Side-chain replacements in a minibinder against phosphoribosyl-AMP cyclohydrolase

The target is phosphoribosyl-AMP cyclohydrolase from Lacticaseibacillus paracasei, an enzyme of histidine biosynthesis.

Target sequence, possibly one domain of the protein: MITLDWEKANGLITTVVQDATTKQVLMVAYMNQESLAKTMATGETWFWSRSRKTLWHKGATSGNIQMVKTIAVDCDADTLLVTVDPAGPACHTGHISCFYRHYPEGKDLT

Starting 64-residue minibinder: SQEQLEELRRMASILIEMMERMANLAYRIRQDPGDEEAIRKFEMVLNAFVQFLQYYLEKLREAQ

Computed backbone of the complex, before any changes:
């Protein structure tokens, strides 16, 4: 059994979300103890919204639910890699991935 | 405090949800003991449940 380093993470574990089939990185968000427990309870990604200070069920309104396949822990135990089967685009803009713009020019990657 | 009690109730509800999911997965395994996906998910949820329960018990102790 592995434990996460919640203390180093100051209660918020960085979470990378990856498409289980295409391996595309879809988004990055944060989980606290409760949102991780909700994720495990439902099999769907739940995050902690830093701006709203509340639990956030990804896709609850849009229908773009992310079904959890696997969860990996990084070497410092302060970051998760969650592979998912997404029901639709991960980004509210309609893009499959939130990582769609070049830095620093801002031009779309696709 | 009232805020602490509401937090504890919320965590207890999540523990219940995890138990419900484990029960549903156990049902699948009983119907098909070769359902490797259900077995794997059951182990994942069980291990997560133990860790979240430990967190809940620490919070419960702090509130007393």
């Amino acid at each position: 059994m592995i434990t996460l380093d919640w203390e180093k993470a100051n209660g918020l574990i960085t979470t990378v979300v990856q498409d289980a089939t295409t391996k595309q990185v879809l988004m990055v968000a944060y989980m606290n103890q409760e949102s991780l427990a909700k994720t495990m309870a439902t099999g769907e990604t739940w995050f902690w919204s830093r701006s709203r200070k509340t639990l956030w069920h990804k896709g609850a309104t849009s229908g773009n639910i992310q079904m959890v396949k696997t969860i990996a822990v990084d070497c410092d135990a302060d970051t998760l890699l969650v592979t998912v089967d997404p029901a639709g685009p991960a980004c509210h803009t309609g893009h499959i991935s939130c990582f769609y713009r070049h830095y620093p020019e801002g031009k779309d990657l696709t | 405090s009232q805020e602490q009690l509401e937090e504890l109730r919320r965590m207890a509800s999540i523990l219940i949800e995890m138990m419900e999911r484990m029960a549903n997965l156990a049902y699948r395994i009983r119907q098909d003991p070769g359902d490797e996906e259900a077995i794997r998910k059951f182990e994942m949820v069980l291990n997560a449940f133990v860790q979240f329960l430990q967190y809940y018990l620490e919070k419960l102790r702090e509130a007393q």

The site centers on the target's helical stretch from Q33 to T42, where L36, A37, M40 and A41 form a nonpolar patch beside the charged E34 and K38. It also includes the N-terminal M1 to T3 and a strand, V68 to I71. The binder presents two helices to this surface. All structures and outcomes here are computed with a structural model, so they are plausible but unmeasured.

The mutant M11D, R21T, E37W, V50L has lower predicted affinity than the starting design. Binder D11 puts a negative charge beside target E34, whose salt bridge with binder R10 disappears. Binder W37 gives up a salt bridge to target K69, and L50 loses contact with target M1, while the hydrogen bond from position 21 shifts from the backbone of target M40 to that of A41. Poorer charge pairing is a likely cause.

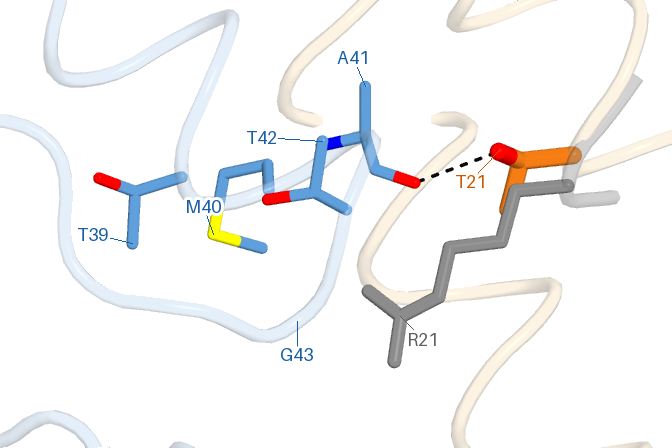
R21T near target M40, A41 and T42, with the old side chain in gray, the new one in orange and target residues in blue. Throughout, dashed lines are the polar contacts of just the one model drawn; the description keeps to bonds found in a majority of the models.

Combining E43R, Q51N and L57M leaves the modelled interaction about as strong as at the start. On the binder's second helix, Q51 lies against target M1 and T3 and hydrogen bonds to the I2 backbone, whereas the shorter asparagine keeps only the M1 contact. The other two positions have no stable contact with the target. The starting design remains the running best.

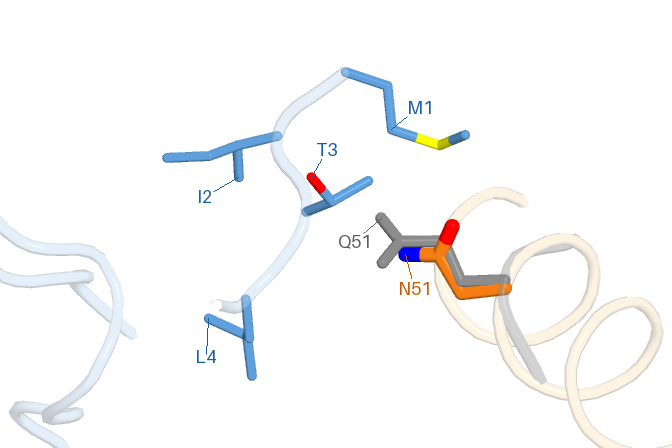
Q51N beside target M1, I2 and T3.

With L25F and Y27E as its partners, Q51N is again predicted to be tolerated, without gain, and is not kept. This time the asparagine retains the hydrogen bond to target I2 and loses the packing, while binder positions 25 and 27 lie off the interface. The glutamine's full set of contacts thus appears dispensable.

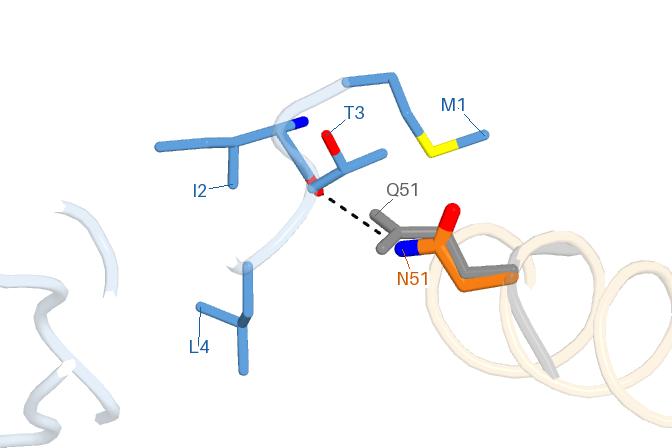
Q51N with target residues M1 to L4.

E7Q, A48T and Q51H together make the modelled interaction stronger, and this mutant becomes the running best. Binder Q7 turns a like-charge approach to target E34 into a hydrogen bond. Where A48 reaches only target M40, the larger threonine also meets L36 and A37. Binder H51 preserves the contacts with target I2 and T3. Relieved repulsion and fuller coverage of the nonpolar patch may both contribute, but their shares cannot be separated.

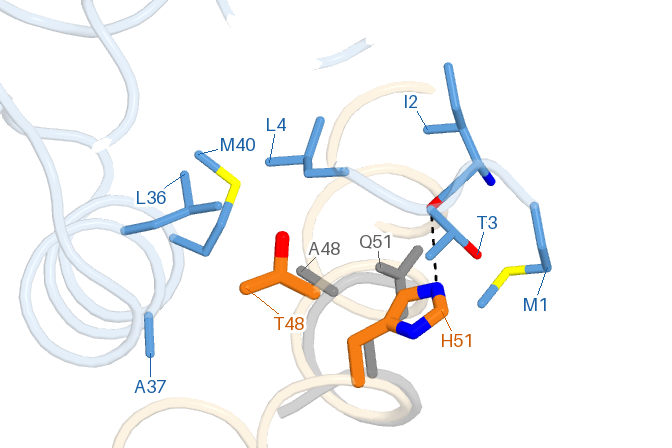
Q51H and A48T with target M1 to L4, L36, A37 and M40.

Predicted affinity hardly moves with N24R, T48V, E58Q and L60R, so the running best stands. Valine, similar in shape to threonine, still rests on target L36 and M40, although it loses A37. Binder R24 only grazes target A41, and positions 58 and 60 stay clear of the target.

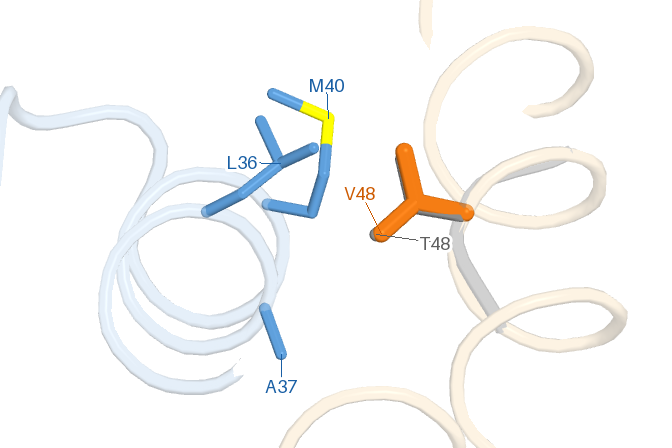
T48V against target L36, A37 and M40.

The set I14H, R40L, T48V is predicted to be damaging. Binder H14 keeps the isoleucine's contacts with target E34, A37 and K38 and adds a hydrogen bond to E34, but binder Q7 loses its own. Binder L40 cannot make the arginine's hydrogen bond to the target K69 backbone. Since T48V is tolerated in the preceding mutant, the likelier causes are this lost bond or a polar ring in place of the nonpolar I14.

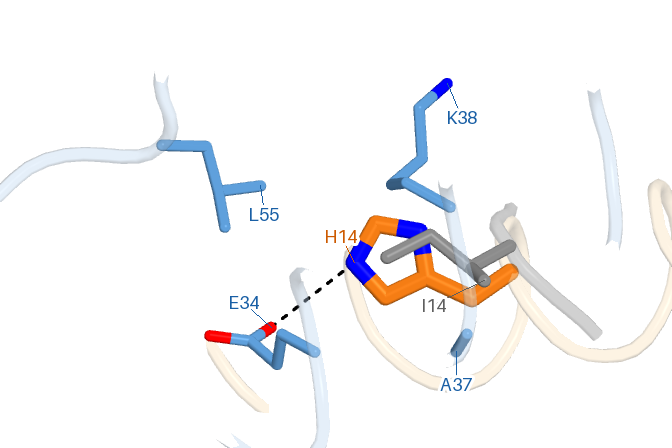
I14H among target E34, A37 and K38.

With Q7H, M18F and N47M, the modelled interaction gets much weaker. Binder H7 still hydrogen bonds to target E34, but M47 forfeits the asparagine's bond to the target I2 backbone. Binder F18 adds target M40 to the methionine's contacts with A37 and A41, while the second helix loses contacts with target L36, M40 and I71. The rigid ring may crowd that helix away from the surface.

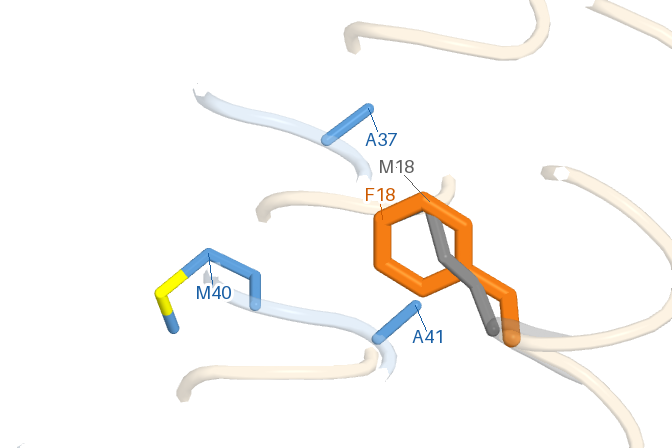
M18F over target A37, M40 and A41.

The replacements L5Q, I16T, K41Q and Q54A are predicted to be slightly helpful and are carried forward. None of the original residues has a lasting target contact, and of the new ones only Q41 brushes target V68. Removing a positive charge near target K69 may help, though the contacts do not clearly explain the gain.

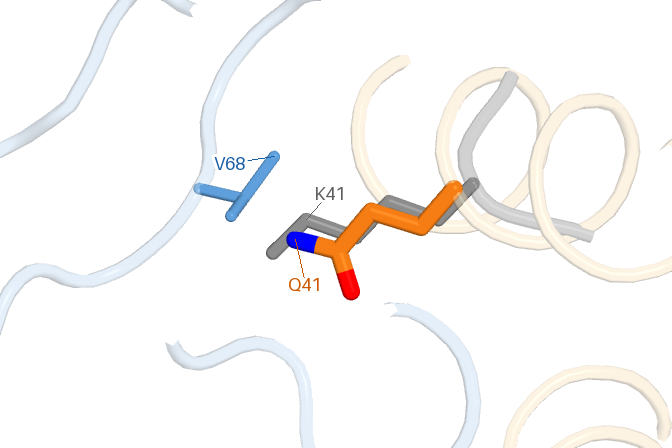
K41Q next to target V68.

Predicted affinity is slightly higher with R9E, E17Q, Y27E and E43R, which all enter the running best. Only binder position 17 touches the target, exchanging a salt bridge with target K38 for a neutral hydrogen bond. Exposed salt bridges often contribute little because water competes for both charges, so the exchange may cost little. The source of the improvement is unclear.

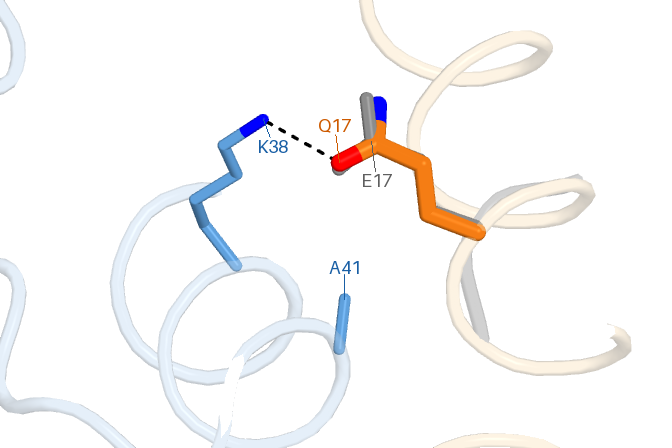
E17Q beside target K38 and A41.

M18F, R21Q and M44F in combination are predicted to be very harmful. The binder can no longer be placed reliably, so its new contacts are unknown. In the running best, M18 covers target A37 and A41, R21 hydrogen bonds to the target M40 backbone, and M44 lies along target T70 and I71. Both mutants containing M18F fare very poorly, which suggests that this position has little room for a ring.

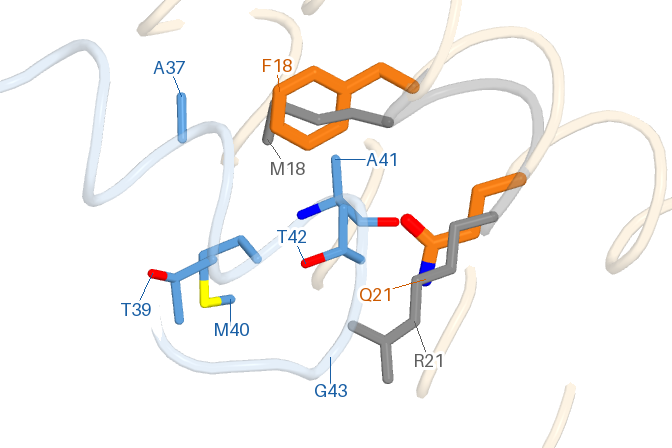
M18F and R21Q with target A37, M40, A41 and T42.

The mutant I14Y, M44R, N47F, F52L has far lower predicted affinity, and its position on the target is also uncertain. It alters contacts across the whole site: binder I14 on target A37 and K38, M44 on the target strand, N47 at the target N terminus, and F52 on target Q33, E34 and A37. Changes of size and charge at so many close contacts probably spoil the fit.

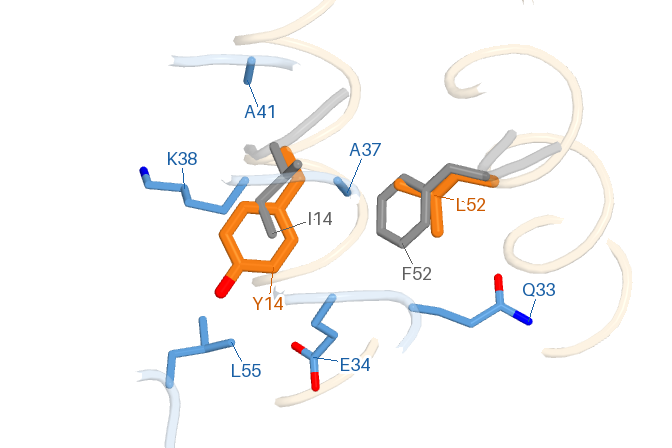
I14Y and F52L near target Q33, E34, A37 and K38.

R30K, T48V, H51Q and L60K are predicted to be harmless but bring no advantage, and are not adopted. Binder V48 matches the threonine's contacts with target L36, A37 and M40, suggesting that the branched shape matters more than the hydroxyl. Binder Q51 hydrogen bonds to the target I2 backbone in place of the histidine's bond to T3. Neither new lysine engages the target.

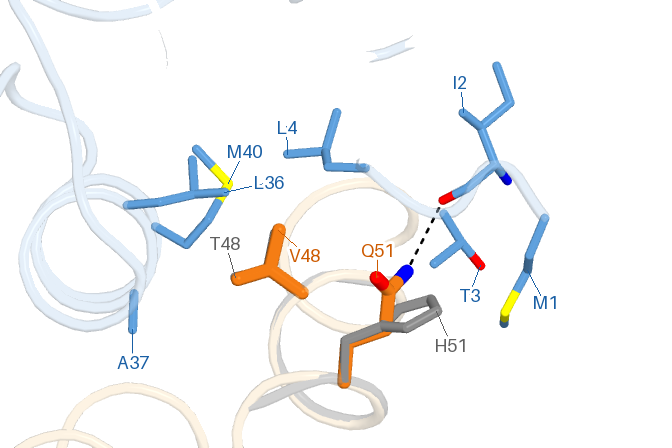
T48V and H51Q with target I2, T3, L36, A37 and M40.

The modelled interaction weakens sharply with R10H, I14A, H51W and Y55N. Binder H10 loses the salt bridge to target E34, and A14 scarcely reaches target A37 and K38. Binder W51 trades target T3 for W6, Q33 and L36, while N55 hydrogen bonds to target Q33 where the tyrosine rested against it. These new contacts apparently cannot offset the loosened first helix, whose Q7 and M11 also let go of target E34.

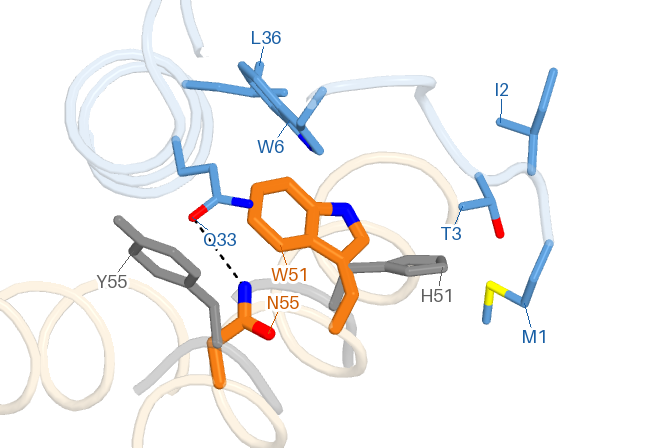
H51W and Y55N near target T3, W6, Q33 and L36.

T16I, Q17E, T48A and H51N lower the predicted affinity. Binder E17 regains its salt bridge to target K38, and I16 makes no contact. However, A48 retreats from target L36 and A37 to touch only M40, and N51 loses the hydrogen bond to target T3 and merely skims the N terminus. Asparagine at 51 is tolerated in earlier mutants, so the smaller residue at 48 is a plausible cause, though not an isolated one.

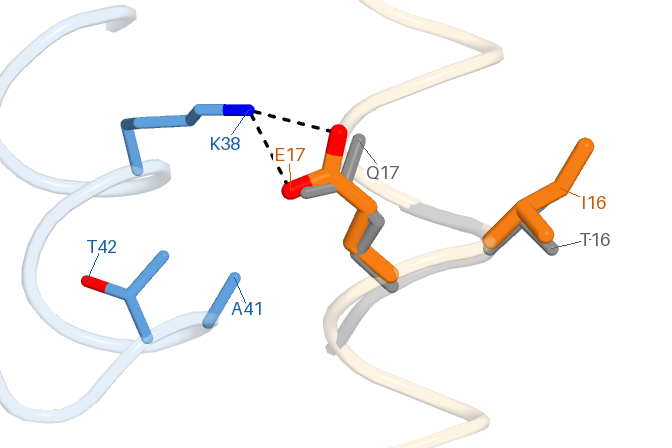
Q17E and T16I with target K38, A41 and T42.

Together, Q7E, T48G, Y55R and L57M are predicted to be severely damaging. Binder E7 loses the hydrogen bond to target E34. Glycine at 48 leaves target L36 and A37, hardly reaches M40, and may also destabilize the binder's helix. Binder R55 still meets target Q33 and position 57 remains off the interface, so positions 7 and 48 are the more likely sources of the loss.

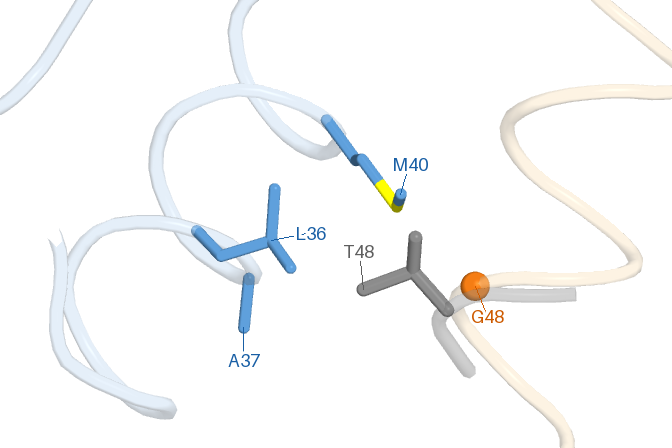
T48G opposite target L36, A37 and M40.

The best design overall carries E7Q, A48T and Q51H, then L5Q, I16T, K41Q and Q54A, then R9E, E17Q, Y27E and E43R. Its predicted affinity is far higher than that of the starting design, and its interface is modelled with confidence.

Final sequence: SQEQQEQLERMASILTQMMERMANLAERIRQDPGDEEAIRQFRMVLNTFVHFLAYYLEKLREAQ

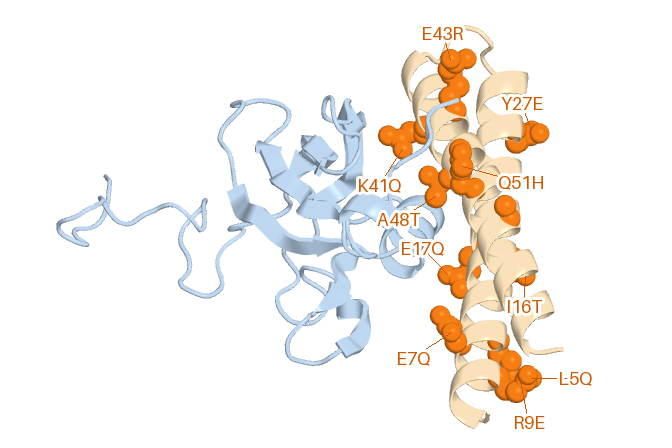
The final complex, with the target in pale blue, the binder in pale orange and side chains that differ from the start as orange spheres.

The predictions favor a binder that covers the target's nonpolar helical patch with well-fitting side chains: I14, M18, F52 and a small branched residue, threonine or valine, at 48. Around target E34 they favor binder R10 and a neutral hydrogen-bond donor at 7, while glutamine at 17 suffices for target K38. At the edges, binder R21, R40, Q41 and N47 hydrogen bond to the target backbone, M44 covers the strand, and E37 pairs with target K69. Binder position 51 accepts histidine or glutamine. Although every replacement is tested alongside others, the predictions argue against acidic residues near target E34, rings at binder positions 14 and 18, shrinking 14 or 48, and nonpolar replacements for the polar edge contacts.